A methionine in one of the target's helices sits in the middle of our site, with the binder's aromatic side chains gathered around it. The target is a winged-helix two-component transcriptional regulator from Chroococcales, possibly just one domain of it, and the binder is a nanobody.

Here is the target: MTTRQLFVKNNPIPLTMKEFELLKYLMSHPQKVLSREKILENVWGEGFQGESNVIEVYIRYLRIKIENEDHKRLIHTVRGVGYVLREG

And here is the starting nanobody: QVQLQESGGGLVQAGGSLRLSCAASGTIDNVLAMGWYRQAPGKERELVAGIFSNGRIVYADSVKSRFTISRDNAKNTVYLQMNSLKPEDTAVYYCAAYVTGRSSRFYWGQGTQVTVSS

In silico complex, binder last:
């Protein structure tokens, strides 16, 4: 009986520089809720003067690129607190 | 579902080298990223090296130039070549995979111990 082999599709998923930096930061703290303020400081830098909703925009971009049609998320919103990268 | 199997850990003298391997098996659509994390006793798990589907590679500053991550897509395996090892590299090293597609999941291996003696 042929064992079902896992086939990894290696199609590149294009990420902009900022999307990559955000994903890297989230991946560096798996299963930890990161506050919006910490994400802003570590991904956009201390003293960032741009729109505060930039995090939500880039979280949306990442979700579109890394999460599929099924209902399971990798990036979870914790209302009033921030975001966490975790299973389920 | 995906299984990650690490190998290659062990005891080594400072200045030495080890090569870790992580083979992925199971049902997978797209691999966004694979990488290595490590956790020393009493410390948080930290990213050591990652390789993304777009070809980007990242390293922790503490291992830059000493460690090299690579991937063999034909074998669904990632490697971590660790050179010039230091006692502070002592940790359990975990393979991780972020998989997208029909089922988006983050997967961990069981870990492999790396011990660097002075």
């Amino acid at each position: 009986m042929t064992t079902r082999q896992l086939f990894v599709k290696n199609n590149p998923i294009p990420l902009t520089m900022k999307e990559f930096e955000l994903l890297k930061y989230l991946m560096s703290h798996p299963q930890k809720v990161l506050s919006r303020e910490k994400i802003l400081e570590n991904v956009w830098g201390e003293g960032f003067q741009g729109e505060s909703n930039v995090i939500e925009v880039y979280i949306r971009y990442l979700r579109i690129k890394i999460e599929n049609e099924d209902h399971k998320r990798l990036i979870h919103t914790v209302r009033g607190v921030g975001y966490v990268l975790r299973e389920g | 579902q995906v299984q990650l199997q690490e190998s290659g850990g062990g005891l080594v003298q400072a200045g030495g080298s080890l090569r870790l391997s992580c083979a992925a098996s199971g049902t997978i659509d797209n691999v966004l990223a694979m990488g290595w994390y490590r956790q020393a006793p009493g410390k948080e798990r930290e990213l050591v090296a990652g390789i993304f589907s777009n070809g980007r590679i990242v390293y922790a500053d503490s291992v830059k130039s000493r460690f090299t991550i690579s991937r063999d897509n034909a074998k669904n395996t990632v490697y971590l070549q660790m050179n010039s090892l230091k006692p502070e590299d002592t940790a359990v090293y975990y393979c991780a995979a972020y998989v997208t597609g029909r089922s988006s999941r983050f997967y961990w291996g069981q870990g492999t111990q790396v011990t660097v003696s002075s």

That methionine is the target's Met27, met by binder Tyr37, Phe52 and Tyr98. We number each chain sequentially, without an antibody numbering scheme, and every mutation is in the binder. Nothing here has been tested in the lab: the structures and outcomes are all model predictions.

## Position 54

The Asn54 to Asp change is predicted to help binding. Either side chain, in CDR2, only grazes target Pro12, Ile13 and Leu15, and binder Ser103 loses a backbone hydrogen bond to target Asp70, so the contacts don't explain the gain. We carry Asp54 forward.

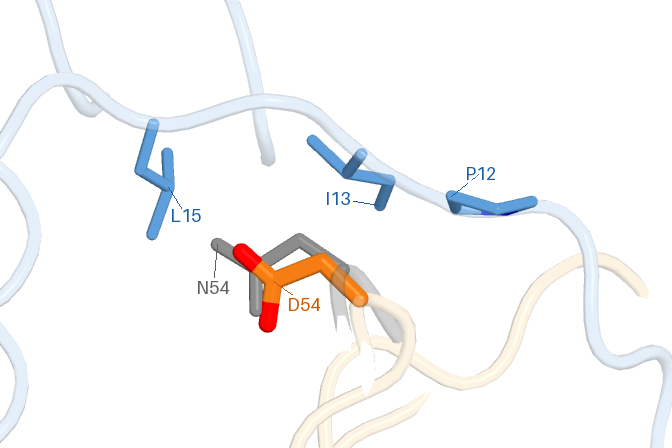
Asn54 to Asp near target Pro12, Ile13 and Leu15, with the old side chain gray, the new one orange and the target's residues blue. Here and below, any dashes link polar atoms that lie close in one sampled model; the discussion ignores those that don't recur across predictions.

## Position 101

Gly101 to Pro leaves us with an equally good binder, as modelled. This CDR3 glycine makes a backbone hydrogen bond to target Asn68, whereas proline only brushes target Ile66, Glu67 and Asn68. That bond appears dispensable, but with nothing gained we keep glycine.

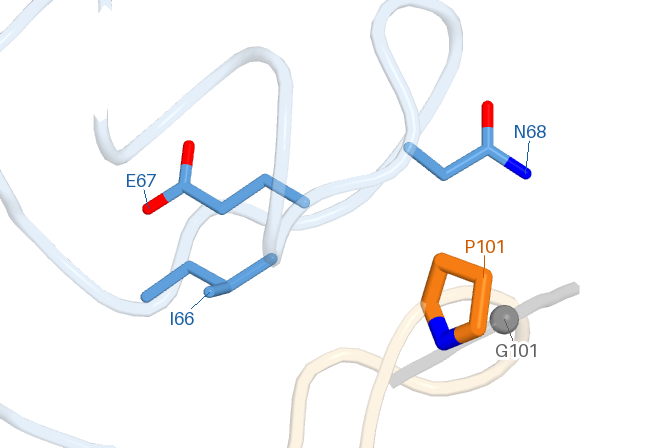
Gly101 to Pro beside target Ile66, Glu67 and Asn68.

## Positions 29, 54 and 104

Take Asp29 to Ser, Asp54 to Ala and Ser104 to Tyr, and the predicted consequence is greatly weakened binding. The model cannot place this variant reliably. Beforehand, binder Asp29 pairs backbones with target Lys9, while binder Ser104 hydrogen-bonds to target Ile66's backbone and rests against target Leu74. Tyrosine might crowd that spot, but we can't single out a cause.

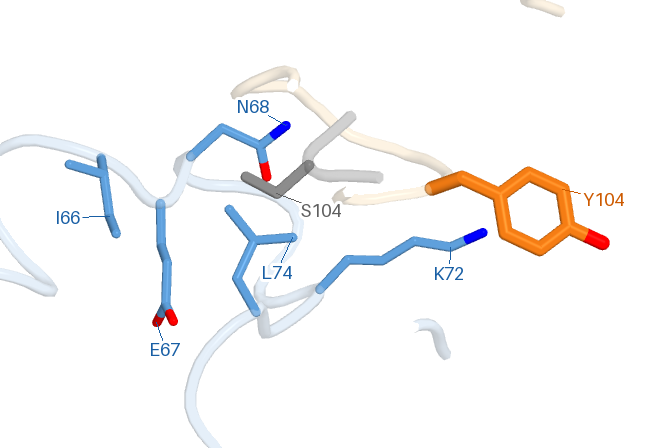
Ser104 to Tyr, laid onto the earlier pose, near target Ile66, Asn68 and Leu74.

## Positions 33 and 54

Next we evaluate Ala33 to Asn with Asp54 to Ala, which hurts predicted binding badly. Again, no trustworthy pose emerges. Ala33 in CDR1 lies against target Met27, a greasy neighbour that may suit a polar amide poorly. But both collapses include Ala54, so it remains a suspect too.

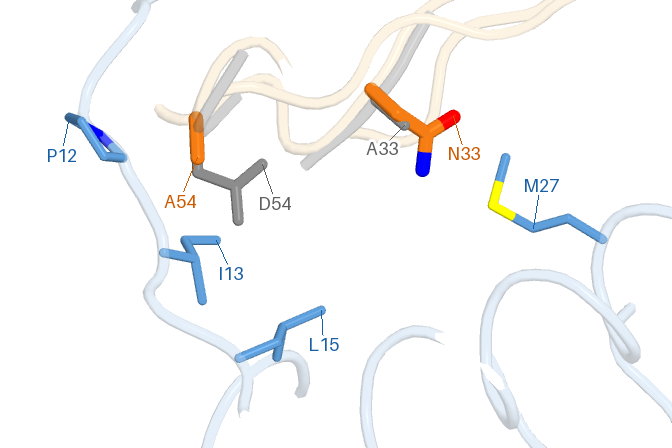
Ala33 to Asn and Asp54 to Ala, laid onto the earlier pose, with target Pro12, Ile13, Leu15 and Met27.

## Positions 34 and 58

The variant with Met34 to Thr and Val58 to Ala is expected to bind about as well. Neither residue at 34 touches the target consistently. In CDR2, alanine keeps valine's contact with target Lys24 but no longer reaches target Phe20, a loss that seems affordable. We keep neither mutation.

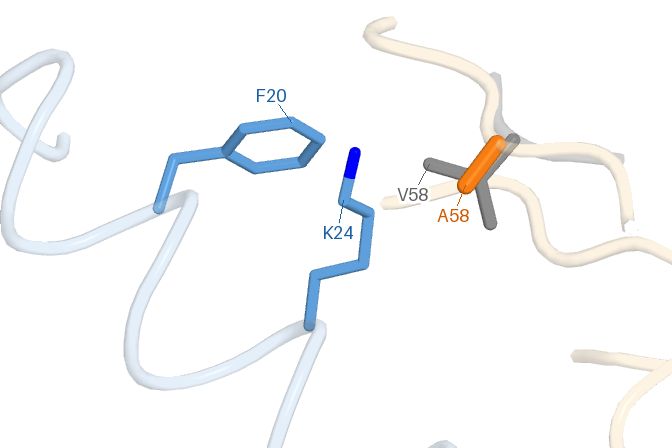
Val58 to Ala beside target Phe20 and Lys24.

## Position 32

We alter CDR1 by Leu32 to Ile, and the modelled grip stays much as it was. Leucine nestles among target Ile13, Leu23 and Ile66, while isoleucine, branching closer to the backbone, reaches only Ile66. This hydrophobic patch apparently tolerates a looser fit. Leucine stays.

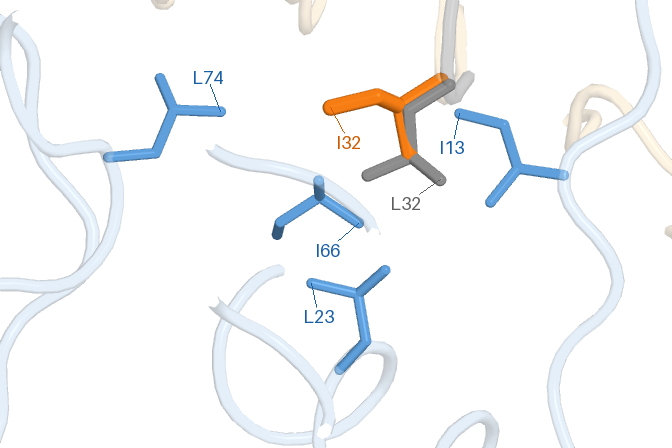
Leu32 to Ile among target Ile13, Leu23, Ile66 and Leu74.

## Positions 31, 56 and 58

Changing Val31 to Ile, Arg56 to Gln and Val58 to His hurts predicted binding. Glutamine preserves arginine's hydrogen bond to target Leu15's backbone and its contact with target Phe20. Histidine keeps target Lys24 but loses Phe20, as the tolerated alanine did. Isoleucine gives up valine's packing against target Val8 and backbone pairing with target Lys9, a plausible but unproven cause. We set this variant aside.

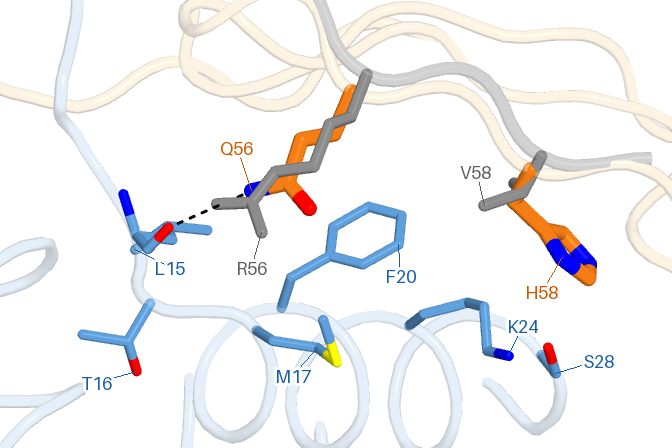
Arg56 to Gln and Val58 to His near target Leu15, Phe20 and Lys24.

## Positions 34 and 99

Met34 to Phe with Val99 to Thr leaves the binder about equally good in the prediction. Position 34 still has no lasting target contact, and position 99 in CDR3 only skims target Leu74 either way. Both seem peripheral in this pose, and we adopt neither mutation.

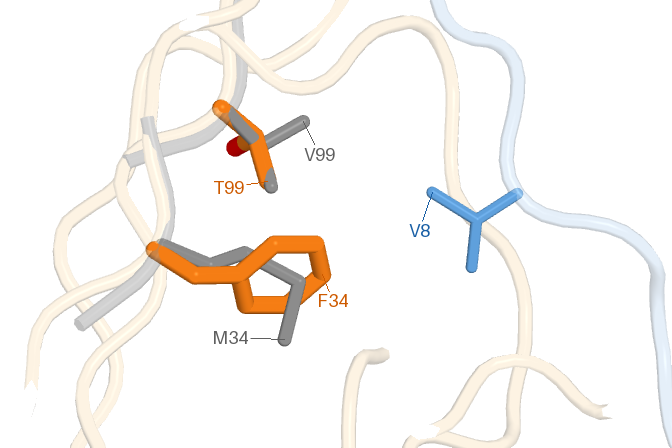
Met34 to Phe and Val99 to Thr, shown with target Val8.

## Positions 33, 103 and 106

For Ala33 to Glu, Ser103 to Leu and Phe106 to Gln, the computed consequence is far weaker binding. No dependable pose is found. Binder Ser103 has little contact to lose, but Phe106 lies against target Pro30 and Glu87, and glutamine removes its ring. Glutamate would also put a charge beside target Met27. Both polar replacements of Ala33 fare badly, though neither is tried alone.

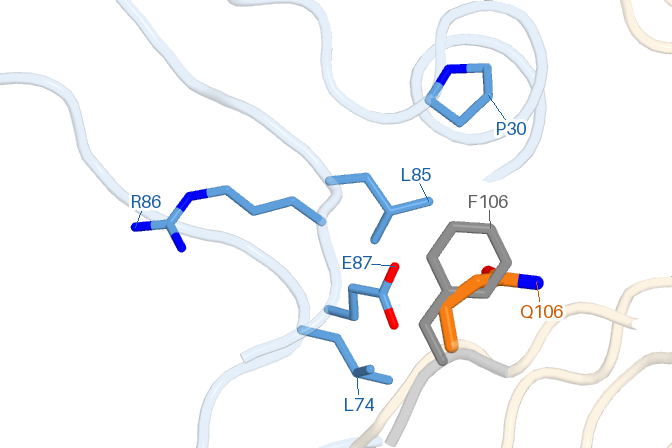
Phe106 to Gln, laid onto the earlier pose, near target Pro30, Leu74 and Glu87.

## Positions 105 and 106

Now we evaluate Arg105 to Tyr with Phe106 to Ile, which helps predicted binding. The arginine sits near target Lys72, positive against positive. Tyrosine removes that likely repulsion and lies along target Glu67, Lys72, Arg73, Leu74 and Glu87. It hydrogen-bonds to the backbones of Asn68 and Lys72, and through its own backbone to Glu87.

Isoleucine trades phenylalanine's packing for contact with target Leu74 and a backbone hydrogen bond to Glu87. The pose shifts, and binder Ala33 leaves target Met27. The two mutations share the credit, and this becomes the best design so far.

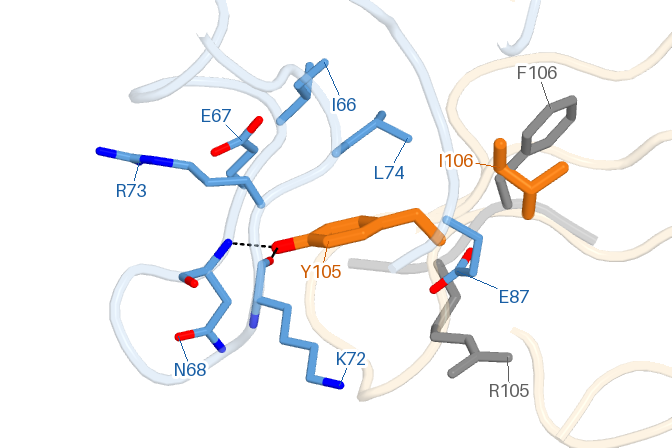
Arg105 to Tyr and Phe106 to Ile among target Glu67, Asn68, Lys72, Leu74 and Glu87.

## Positions 102 and 106

The variant with Arg102 to Met and Ile106 to Met is predicted to bind about as well. Binder Arg102 hardly meets target His71, while Met102 makes a backbone hydrogen bond to target Asn68. Binder Met106 keeps isoleucine's contacts and spreads across target Leu85, Arg86 and Glu87. Extra contact brings no clear benefit, so we keep neither.

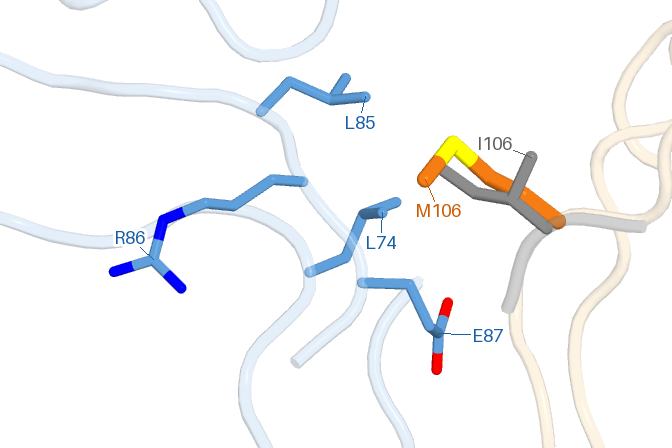
Ile106 to Met beside target Leu74, Leu85, Arg86 and Glu87.

## Positions 31, 56 and 105

We alter the binder by Val31 to Ile, Arg56 to Gln and Tyr105 to Arg, and its modelled grip loosens. Binder position 31 still touches target Phe7, and position 56 keeps its contacts. Arginine, however, forfeits the tyrosine's network and again faces target Lys72 as the pose shifts. That probably matters, although the other two mutations also appear in an earlier weakened variant. Tyr105 stays.

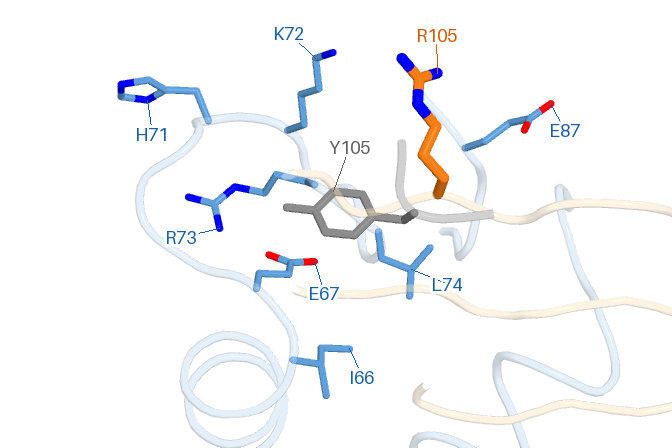
Tyr105 to Arg near target Glu67, Lys72, Leu74 and Glu87.

## Position 101

The Gly101 to Arg change is neutral for predicted binding. Glycine now only grazes target Asn68 and His71. Arginine hydrogen-bonds to the backbones of target Ile64 and Glu67 and pairs backbones with target Ile66. Perhaps these bonds merely replace bonds to water. The best design so far is unchanged.

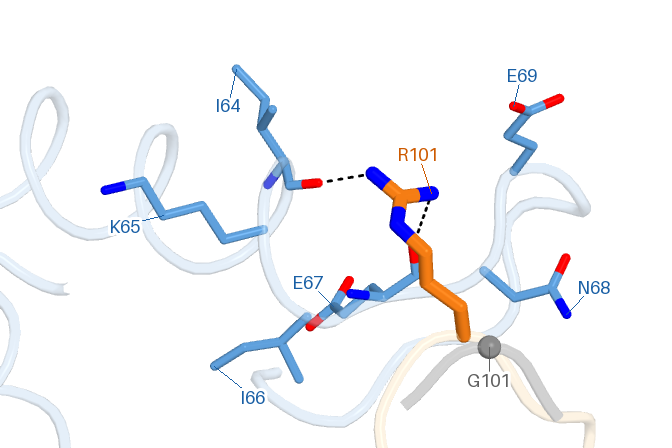
Gly101 to Arg near target Ile64, Ile66 and Glu67.

## Positions 53, 101 and 104

Ser53 to Gln, Gly101 to Arg and Ser104 to Pro leave us with a stronger predicted binder. In CDR2, serine only brushes target Pro12 and Ile13, but the longer glutamine lies against target Phe7 and hydrogen-bonds to Ile13's backbone. Binder Arg101 again pairs backbones with target Ile66. Proline turns a glancing contact with target Glu87 into packing, and may stiffen CDR3.

Since Arg101 alone is neutral, the gain probably needs one or both of its companions. It comes despite binder Leu32 losing target Leu23 and Ile66. We carry all three forward.

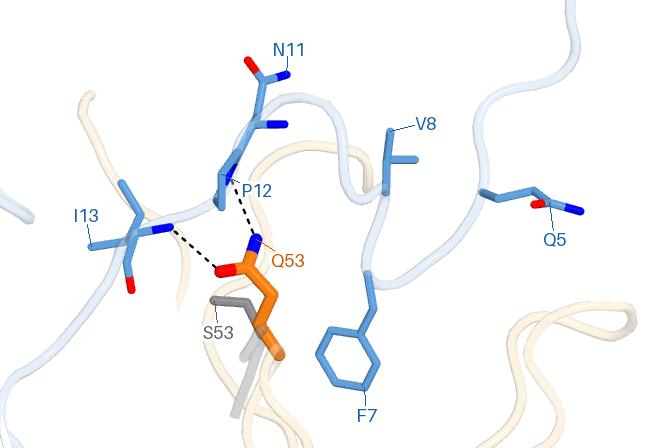
Ser53 to Gln beside target Phe7, Pro12 and Ile13.

## Positions 100 and 101

For Thr100 to Leu with Arg101 to Thr, the expected consequence is much weaker binding. Leucine keeps threonine's contacts with target Ile13 and Ile66. Binder Thr101 loses the backbone pairing with Ile66, and binder Tyr105 slips off target Glu67. Glycine and proline at 101 manage without that pairing, so the cause may be a wider disturbance of CDR3. We keep neither mutation.

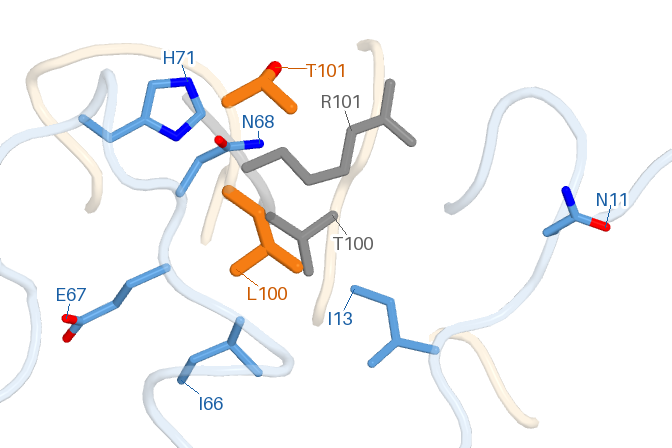
Thr100 to Leu and Arg101 to Thr near target Ile13, Ile66 and Glu67.

## Positions 34, 103 and 105

We evaluate Met34 to Tyr, Ser103 to Trp and Tyr105 to Arg, which hurts computed binding severely. Binder Met34 now rests against target Leu6, a contact tyrosine loses. Tryptophan meets target His71 where serine met Lys72, and arginine only skims target Leu74. The pose shifts, with binder Ile28 and Val31 also leaving Leu6. Losing Tyr105 plausibly contributes, but isn't isolated. We discard the variant.

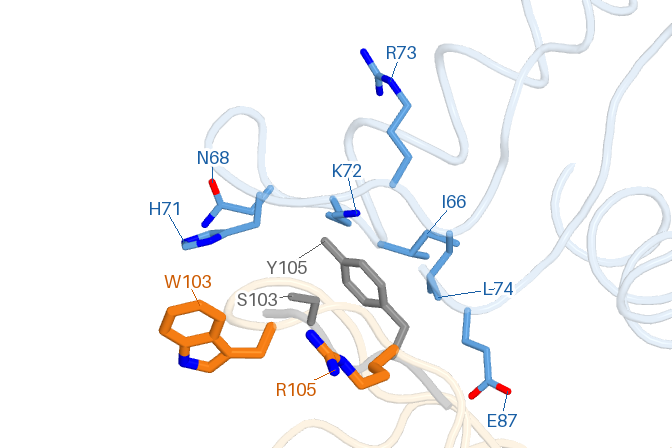
Ser103 to Trp and Tyr105 to Arg near target His71, Lys72 and Leu74.

## What this target wants

The best design overall carries Gln53, Asp54, Arg101, Pro104, Tyr105 and Ile106. It is predicted to bind far better than the start, with a confidently modelled interface.

Here is its sequence: QVQLQESGGGLVQAGGSLRLSCAASGTIDNVLAMGWYRQAPGKERELVAGIFQDGRIVYADSVKSRFTISRDNAKNTVYLQMNSLKPEDTAVYYCAAYVTRRSPYIYWGQGTQVTVSS

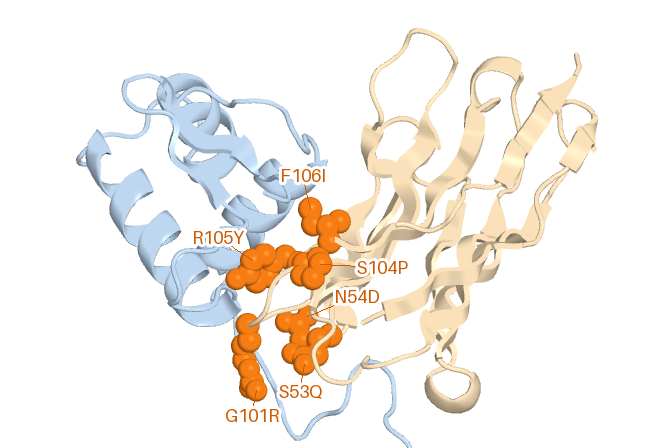
The whole final complex, with the target pale blue, the binder pale orange and the side chains that differ from the start as orange spheres.

The predictions favor an aromatic centre, with binder Phe52, Tyr98 and Tyr37 around target Phe20, Met27 and Pro30, although these binder residues are never varied. In CDR3, they favor tyrosine at 105, offering a ring and hydrogen bonds to the target's Glu67 to Leu74 stretch. Beside it, they favor isoleucine or methionine at 106 against target Leu74, with Thr100, Arg101 and Pro104 as a set.

On the other flank, the favored design rests hydrophobic Ile28, Val31 and Met34 against target Leu6. Its Gln53 and Arg56 offer long polar side chains that bond to the target backbone at Ile13 and Leu15. Aspartate is preferred at binder position 54, for reasons the contacts don't reveal.

The predictions lean against a positive charge at binder position 105, next to target Lys72. More tentatively, since these mutations only come in groups, they disfavor polar residues at 33, alanine at 54, bulky residues at 103, and Leu100 with Thr101.